Shaping a minibinder against a Spo0A homolog

The target is a stage 0 sporulation protein A homolog from Eubacteriales, possibly just one domain of it. Its binding site spans helices, strands and loops, where acidic side chains surround exposed phenylalanines and other nonpolar residues.

Target sequence: MRILIAEDDYVNRRFLFKFFSQYGDCDMVVNGEEAVQAFMFSVEEKDPYDVVCLDIMMPKLDGLKALKMINSIEKEKQITYENLSKKFVITALDNAKDVQNAFELGCEVYVTKPINTDKLIEVMKKLNLDIDDKK

Starting minibinder, 79 residues: MKLTKKEKKEARKLLRRLWRNILKLQRKFFLGKIDEKEFKESLAKVKEKIEKAEKYYKGVKEIEKLTKRTKELLEQVNN

Co-folded model of the target and the binder:
Amino acid sequence: MRILIAEDDYVNRRFLFKFFSQYGDCDMVVNGEEAVQAFMFSVEEKDPYDVVCLDIMMPKLDGLKALKMINSIEKEKQITYENLSKKFVITALDNAKDVQNAFELGCEVYVTKPINTDKLIEVMKKLNLDIDDKK
Amino acid sequence: MKLTKKEKKEARKLLRRLWRNILKLQRKFFLGKIDEKEFKESLAKVKEKIEKAEKYYKGVKEIEKLTKRTKELLEQVNN
């Protein structure tokens, strides 16, 4: 399982990496532009990410714009429904409009800051990923 | 100044490879599979390749951004 983590905050990025590395290979990027670039390269290599984690509040290209561009890449490359990446977003509390926009763009789950292990376990369950499939 | 269609394709293929190398090195370091000294040395070698690519493919913003990203990673490790 390949996981892309897009988070500009070092502490959050390291925490996400430590958690998700139990389930697959994690790549880390620090802004939306890098997330889109890494995702496009993964599709070109025919080794796409299975899970994409996006912080909504990133510099340069925010997480919602990155999510929209990633969806466009999947549509352009005719990725089948079963092979679509599973996407979740990280957001600050009470950002309901951005959360609604993320769901409209194909995000399946959101997590509020501060992040912790219990919240991430809930994400795994909601993404229908087996928690017992640790590598 | 402008790259030919062939040169743009070559630059993109090279950029993809260099990007993958950086992400791999970062992953290995965060997992503890390589130590700080090995990470710095390997990253410096990738940085040299990026800088050569930047000179050869002038004006490719993605390569310039990758140079900046690599410098930031090296600074982070030095702290």

All structures and outcomes here come from computation, with nothing measured by experiment. Each candidate makes replacements in the best design so far, the incumbent, and is compared with it.

The first candidate combines W19Y, L23M and K65Y. On the binder's first helix, Trp19 rests against target Glu34, Ala38 and Phe41, and Leu23 against target Asp27. Lys65, on its third helix, has no steady partner. Keep, cut, or indifferent?

Prediction: Keep; modelled binding improves, and all three carry forward. Tyr19 hydrogen-bonds to the target's Glu34 backbone and meets its Gln37, Ala38 and Phe41. Met23 stays on target Asp27, and Tyr65 grazes target Gln37. No single replacement can take the credit.

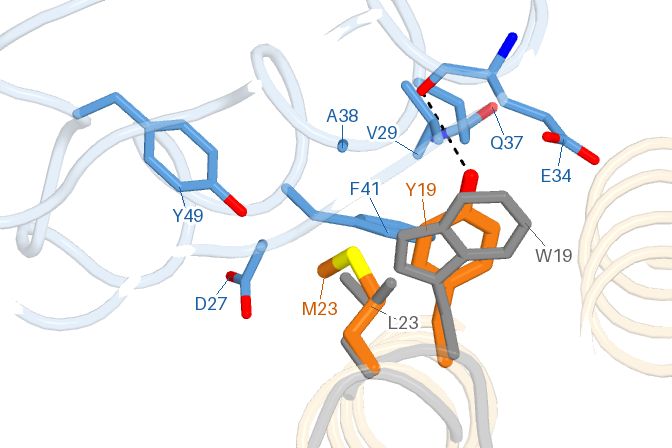
W19Y and L23M near target Asp27, Glu34 and Phe41, with old side chains gray, new ones orange and target residues blue. The close-ups each come from a single predicted structure, whose polar contacts are dashed; the discussion ignores those that don't recur across predictions.

Suppose M23L returns binder Met23, lying against target Asp27, to leucine. What happens to binding?

Prediction: It likely improves greatly, making this the incumbent. Leu23 touches the same aspartate, so the contacts don't explain the gain; perhaps its branched, less flexible shape fits better.

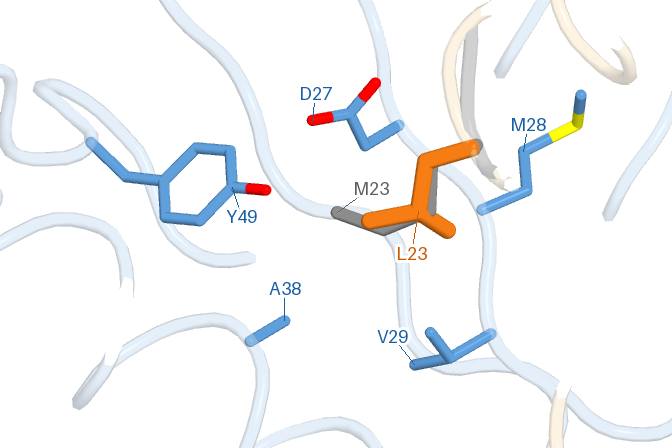
M23L beside target Asp27, Met28 and Val29.

Binder Tyr19 hydrogen-bonds to target Glu34 and nestles against that residue, Gln37, Ala38 and Phe41. Is Y19N a downgrade?

Prediction: Yes, a large one. Asn19 reaches only target Phe41, suggesting that a small polar side chain cannot cover this stretch of helix.

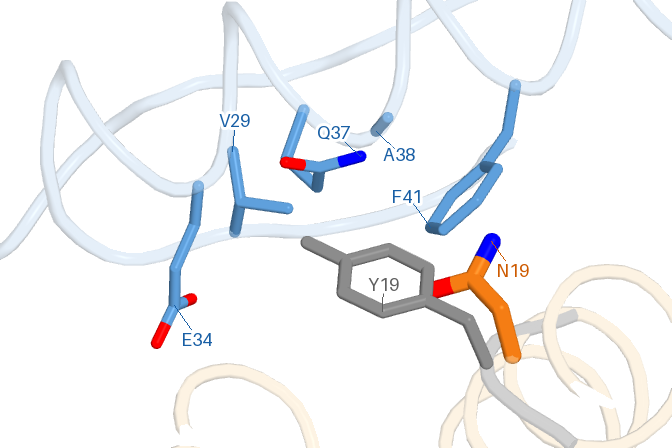
Y19N facing target Glu34, Gln37, Ala38 and Phe41.

Binder Arg20 forms salt bridges with target Glu45 and Asp47. Would R20W loosen the binder's grip?

Prediction: Yes, the computed grip loosens sharply. Trp20 touches target Ala38, Phe41, Ser42 and Tyr49 and hydrogen-bonds to Glu45, but the added packing apparently cannot replace charge pairing.

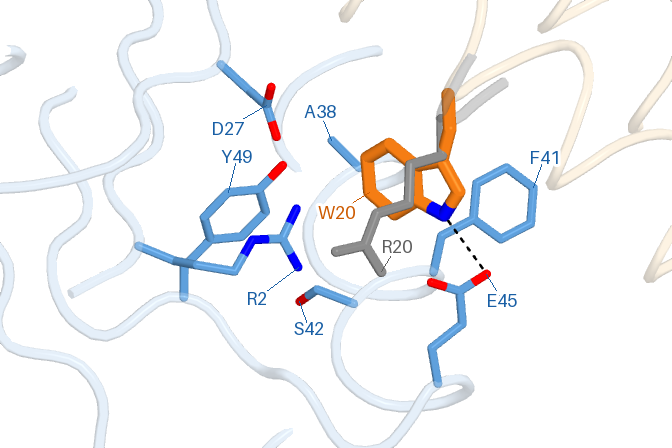
R20W among target Phe41, Ser42, Glu45 and Tyr49.

Binder Arg27 lies along target Phe17, Asp25 and Cys26 and pairs with Asp27. Is binding better or worse after R27W?

Prediction: Much worse, in the model. The binder has no reliable placement, possibly because a bulky, neutral ring suits this acidic spot poorly.

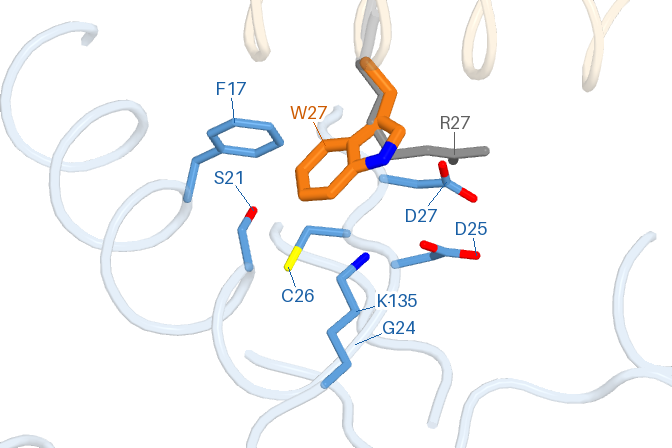
R27W, overlaid on the earlier design's pose, near target Phe17, Asp25 and Asp27.

Next come Y19M, R27K and Q76W together. Binder Tyr19 hydrogen-bonds to target Glu34, Arg27 pairs with target Asp27, and third-helix Gln76 touches target Val30. What's the call: keep, cut, or indifferent?

Prediction: Cut; predicted binding worsens. Met19 retains the packing without the hydrogen bonds, Lys27 pairs with target Asp25 and Asp27, and Trp76 stays on target Val30. Binder Arg20 also loses its bridge to target Asp47. The blame cannot be assigned to one replacement.

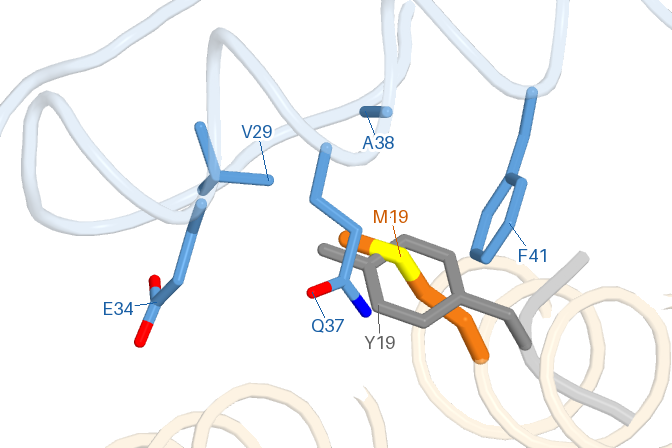
Y19M against target Glu34, Gln37, Ala38 and Phe41.

Suppose R27V shortens the binder arginine spanning target Phe17 and Asp27. How does binding respond?

Prediction: It probably weakens greatly. Val27 retains only target Phe17. Binder Lys24 picks up a salt bridge to target Asp27, but that seems a poor substitute for arginine's reach and charge.

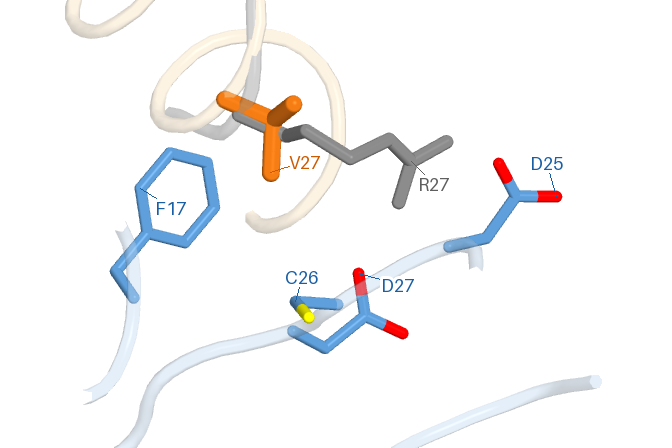
R27V near target Phe17, Asp25, Cys26 and Asp27.

Leu15, on the binder's first helix, only brushes target Phe41. Should L15S count as a downgrade?

Prediction: Yes, a severe one, with no dependable bound arrangement. So light a contact hardly explains this; leucine may instead support the binder's own helical fold.

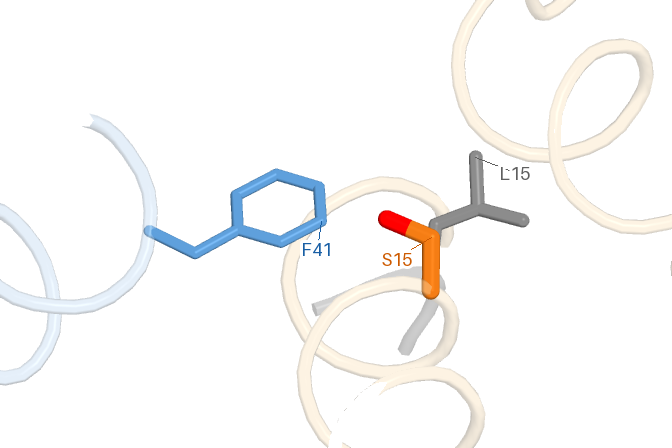
L15S beside target Phe41.

R69L, E72D and L73V alter the binder's third helix. Arg69 pairs with target Glu33 and Glu34, Glu72 sits near those acids while pairing with target Lys60, and Leu73 skims target Val29 and Glu34. Does this candidate lose grip?

Prediction: No, its expected grip is about the same, and the incumbent stays. Leu69 leans on target Glu33 and Gln37, Asp72 grazes target Glu34 and Lys60, and Val73 meets target Glu34. The lost salt bridges may be dispensable, or offset by reduced repulsion and new contacts elsewhere.

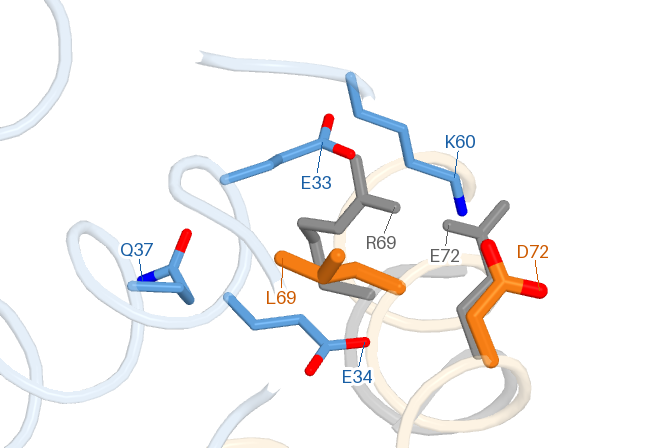
R69L and E72D near target Glu33, Glu34, Gln37 and Lys60.

L73N puts an amide where binder Leu73 lightly touches target Val29 and Glu34. Better or worse?

Prediction: Far worse, apparently, and the model cannot settle on a placement. This position may need a nonpolar side chain, and asparagine is also a poor helix former.

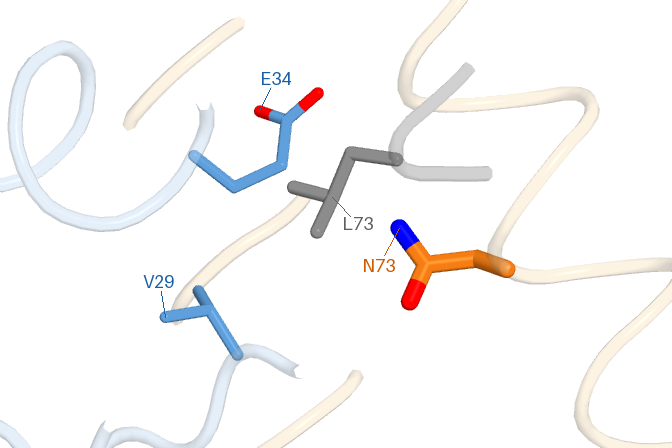
L73N, overlaid on the earlier design's pose, beside target Val29 and Glu34.

R16K, R20N and R27I replace three salt-bridging binder arginines: Arg16 pairs with target Glu44 and Glu45, Arg20 with target Glu45 and Asp47, and Arg27 with target Asp27. Keep, cut, or indifferent?

Prediction: Cut; computed binding falls steeply, and no convincing complex emerges. Losing two positive charges opposite an acidic surface is a plausible cause, though the replacements are not separated here.

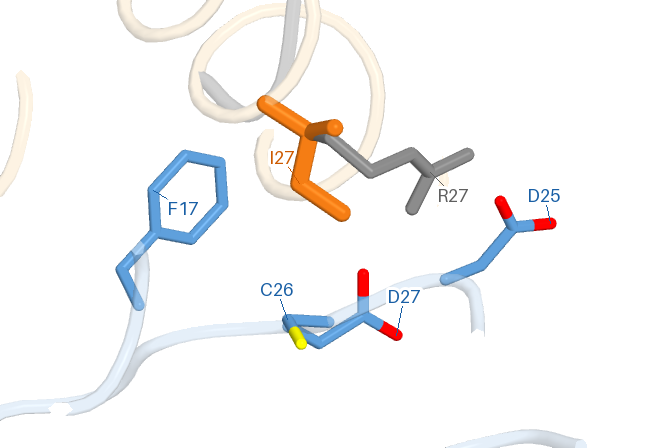
R27I, overlaid on the earlier design's pose, near target Phe17, Asp25 and Asp27.

Suppose Q76G removes the binder side chain resting on target Val30. What happens to binding?

Prediction: It probably weakens a great deal. Gly76 has no lasting contact, and binder Tyr19 and Gln26 lose hydrogen bonds to target Glu34 and Met28, respectively. Glycine's flexibility may unsettle the helix, compounding the lost packing.

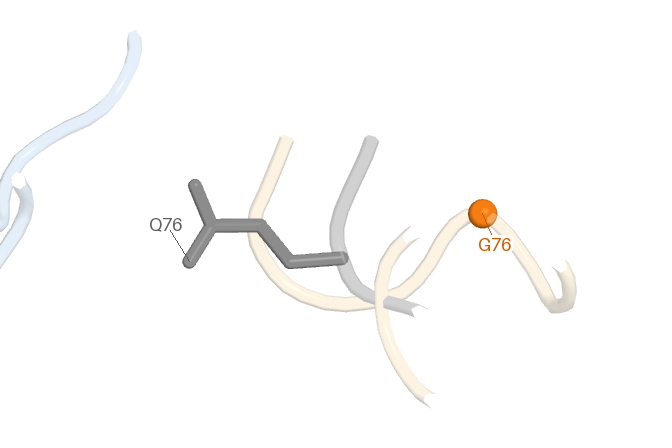
Q76G, with the old binder laid onto the new pose.

Q76R gives that same binder position, next to target Val30, a positive charge. Is this a downgrade?

Prediction: No, an upgrade, and the new incumbent. Arg76 keeps target Val30 and adds packing and a salt bridge with Glu34. That pairing seems to outweigh the hydrogen bonds and salt bridge that binder Tyr19 and Arg69 lose with the same glutamate.

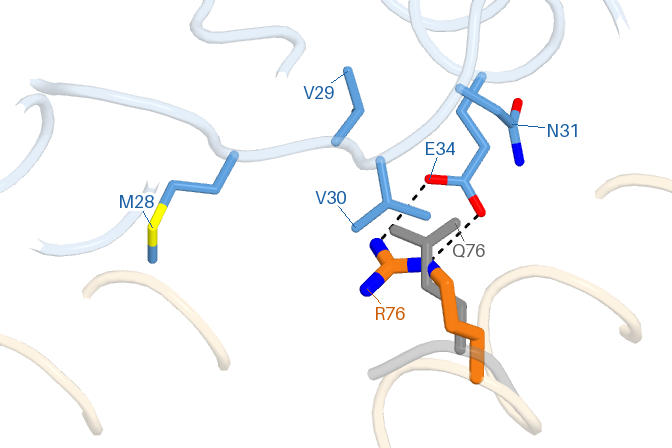
Q76R near target Val30, Asn31 and Glu34.

Binder Arg76 now engages target Val30 and Glu34. Would R76Y cost the binder grip?

Prediction: Yes, its modelled grip loosens. Tyr76 keeps target Val30 and hydrogen-bonds to Lys60, while binder Tyr19 regains its bonds to target Glu34. These neutral interactions appear to be worth less than the salt bridge.

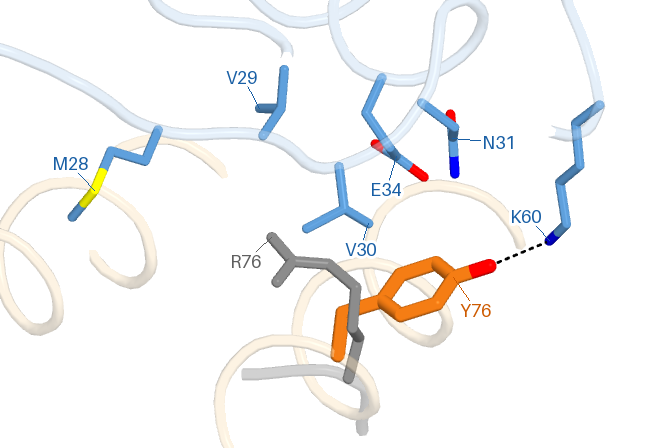
R76Y among target Val30, Glu34 and Lys60.

Y19F removes the hydroxyl from binder Tyr19, which sits against target Gln37, Ala38 and Phe41. Is binding better or worse?

Prediction: Neither; it is expected to be similar, so tyrosine stays. Phe19 touches the same residues, suggesting that the ring does the work in this incumbent.

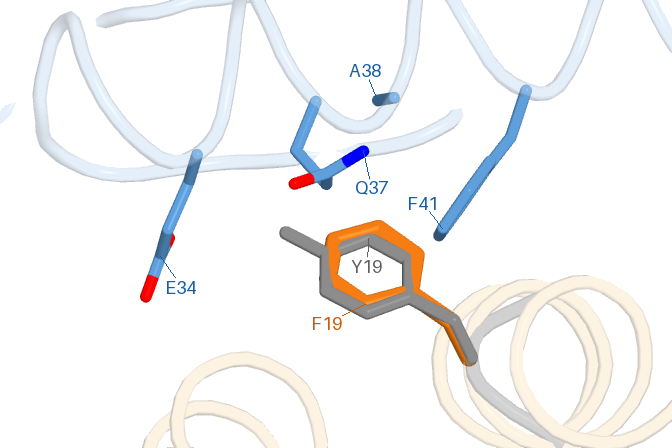
Y19F against target Gln37, Ala38 and Phe41.

Binder Arg20 lies across target Phe41 and Glu45 and pairs with Asp47. What's the call on R20Y?

Prediction: Cut; predicted binding is far weaker. Tyr20 touches target Ser42 and Glu45 and hydrogen-bonds to the serine's backbone, but the salt bridge is gone. As with tryptophan, a ring seems unable to stand in for the charge.

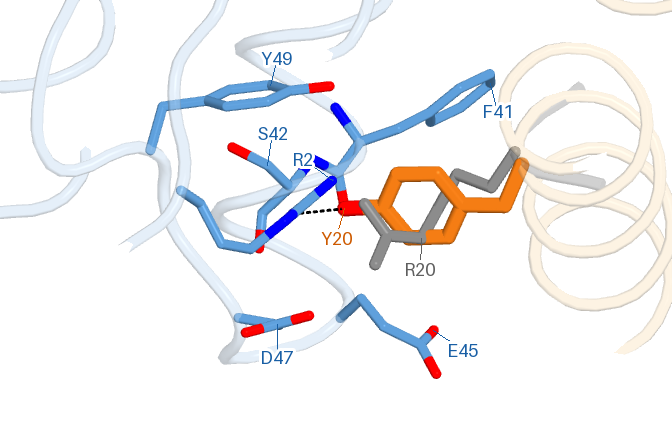
R20Y near target Ser42, Glu45 and Asp47.

Suppose Y19F, F30M and L73E arrive together. Binder Tyr19 covers target Gln37, Ala38 and Phe41; first-helix Phe30 meets target Arg14, Phe17 and Met28; and Leu73 touches target Glu34. What becomes of binding?

Prediction: It probably weakens sharply. Phe19 meets target Glu34, Ala38 and Phe41, Met30 keeps the old partners and adds target Tyr10, and Glu73 finds no steady contact. Since Y19F alone is neutral, suspicion falls on the lost ring at 30, the new acid near target Glu34, or both.

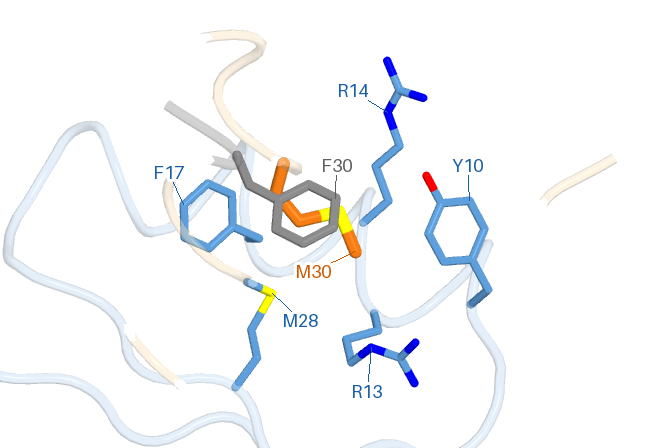
F30M among target Tyr10, Arg14, Phe17 and Met28.

The best design overall is the Q76R candidate, which also carries W19Y and K65Y and has its original Leu23 back. It is predicted to bind far better than the start, with a confidently modelled interface.

Final sequence: MKLTKKEKKEARKLLRRLYRNILKLQRKFFLGKIDEKEFKESLAKVKEKIEKAEKYYKGVKEIEYLTKRTKELLERVNN

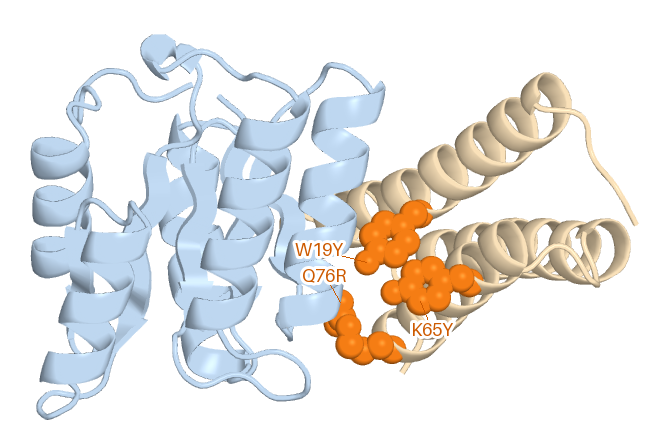
The final complex, with the target pale blue, the binder pale orange and side chains that differ from the start as orange spheres.

Against this target, the predictions favor long, positive side chains facing the acids: binder Arg16 at target Glu44 and Glu45, Arg20 at target Asp47, Arg27 at target Asp27, and Arg76 at target Glu34. Single replacements support the last three. Between these pairings, the favored binder has tyrosine or phenylalanine at 19, against target Ala38 and Phe41, and leucine rather than methionine at 23. Binder Gln26 bonds to the target's Met28 backbone, and binder Phe30 and Leu31 cover target Phe17, though none of these is tested alone.

The predictions argue against trading binder Arg20 or Arg27 for neutral side chains, even when packing increases. They also disfavor glycine at binder position 76 and small polar residues at 15, 19 and 73, including where the original leucine hardly reaches the target.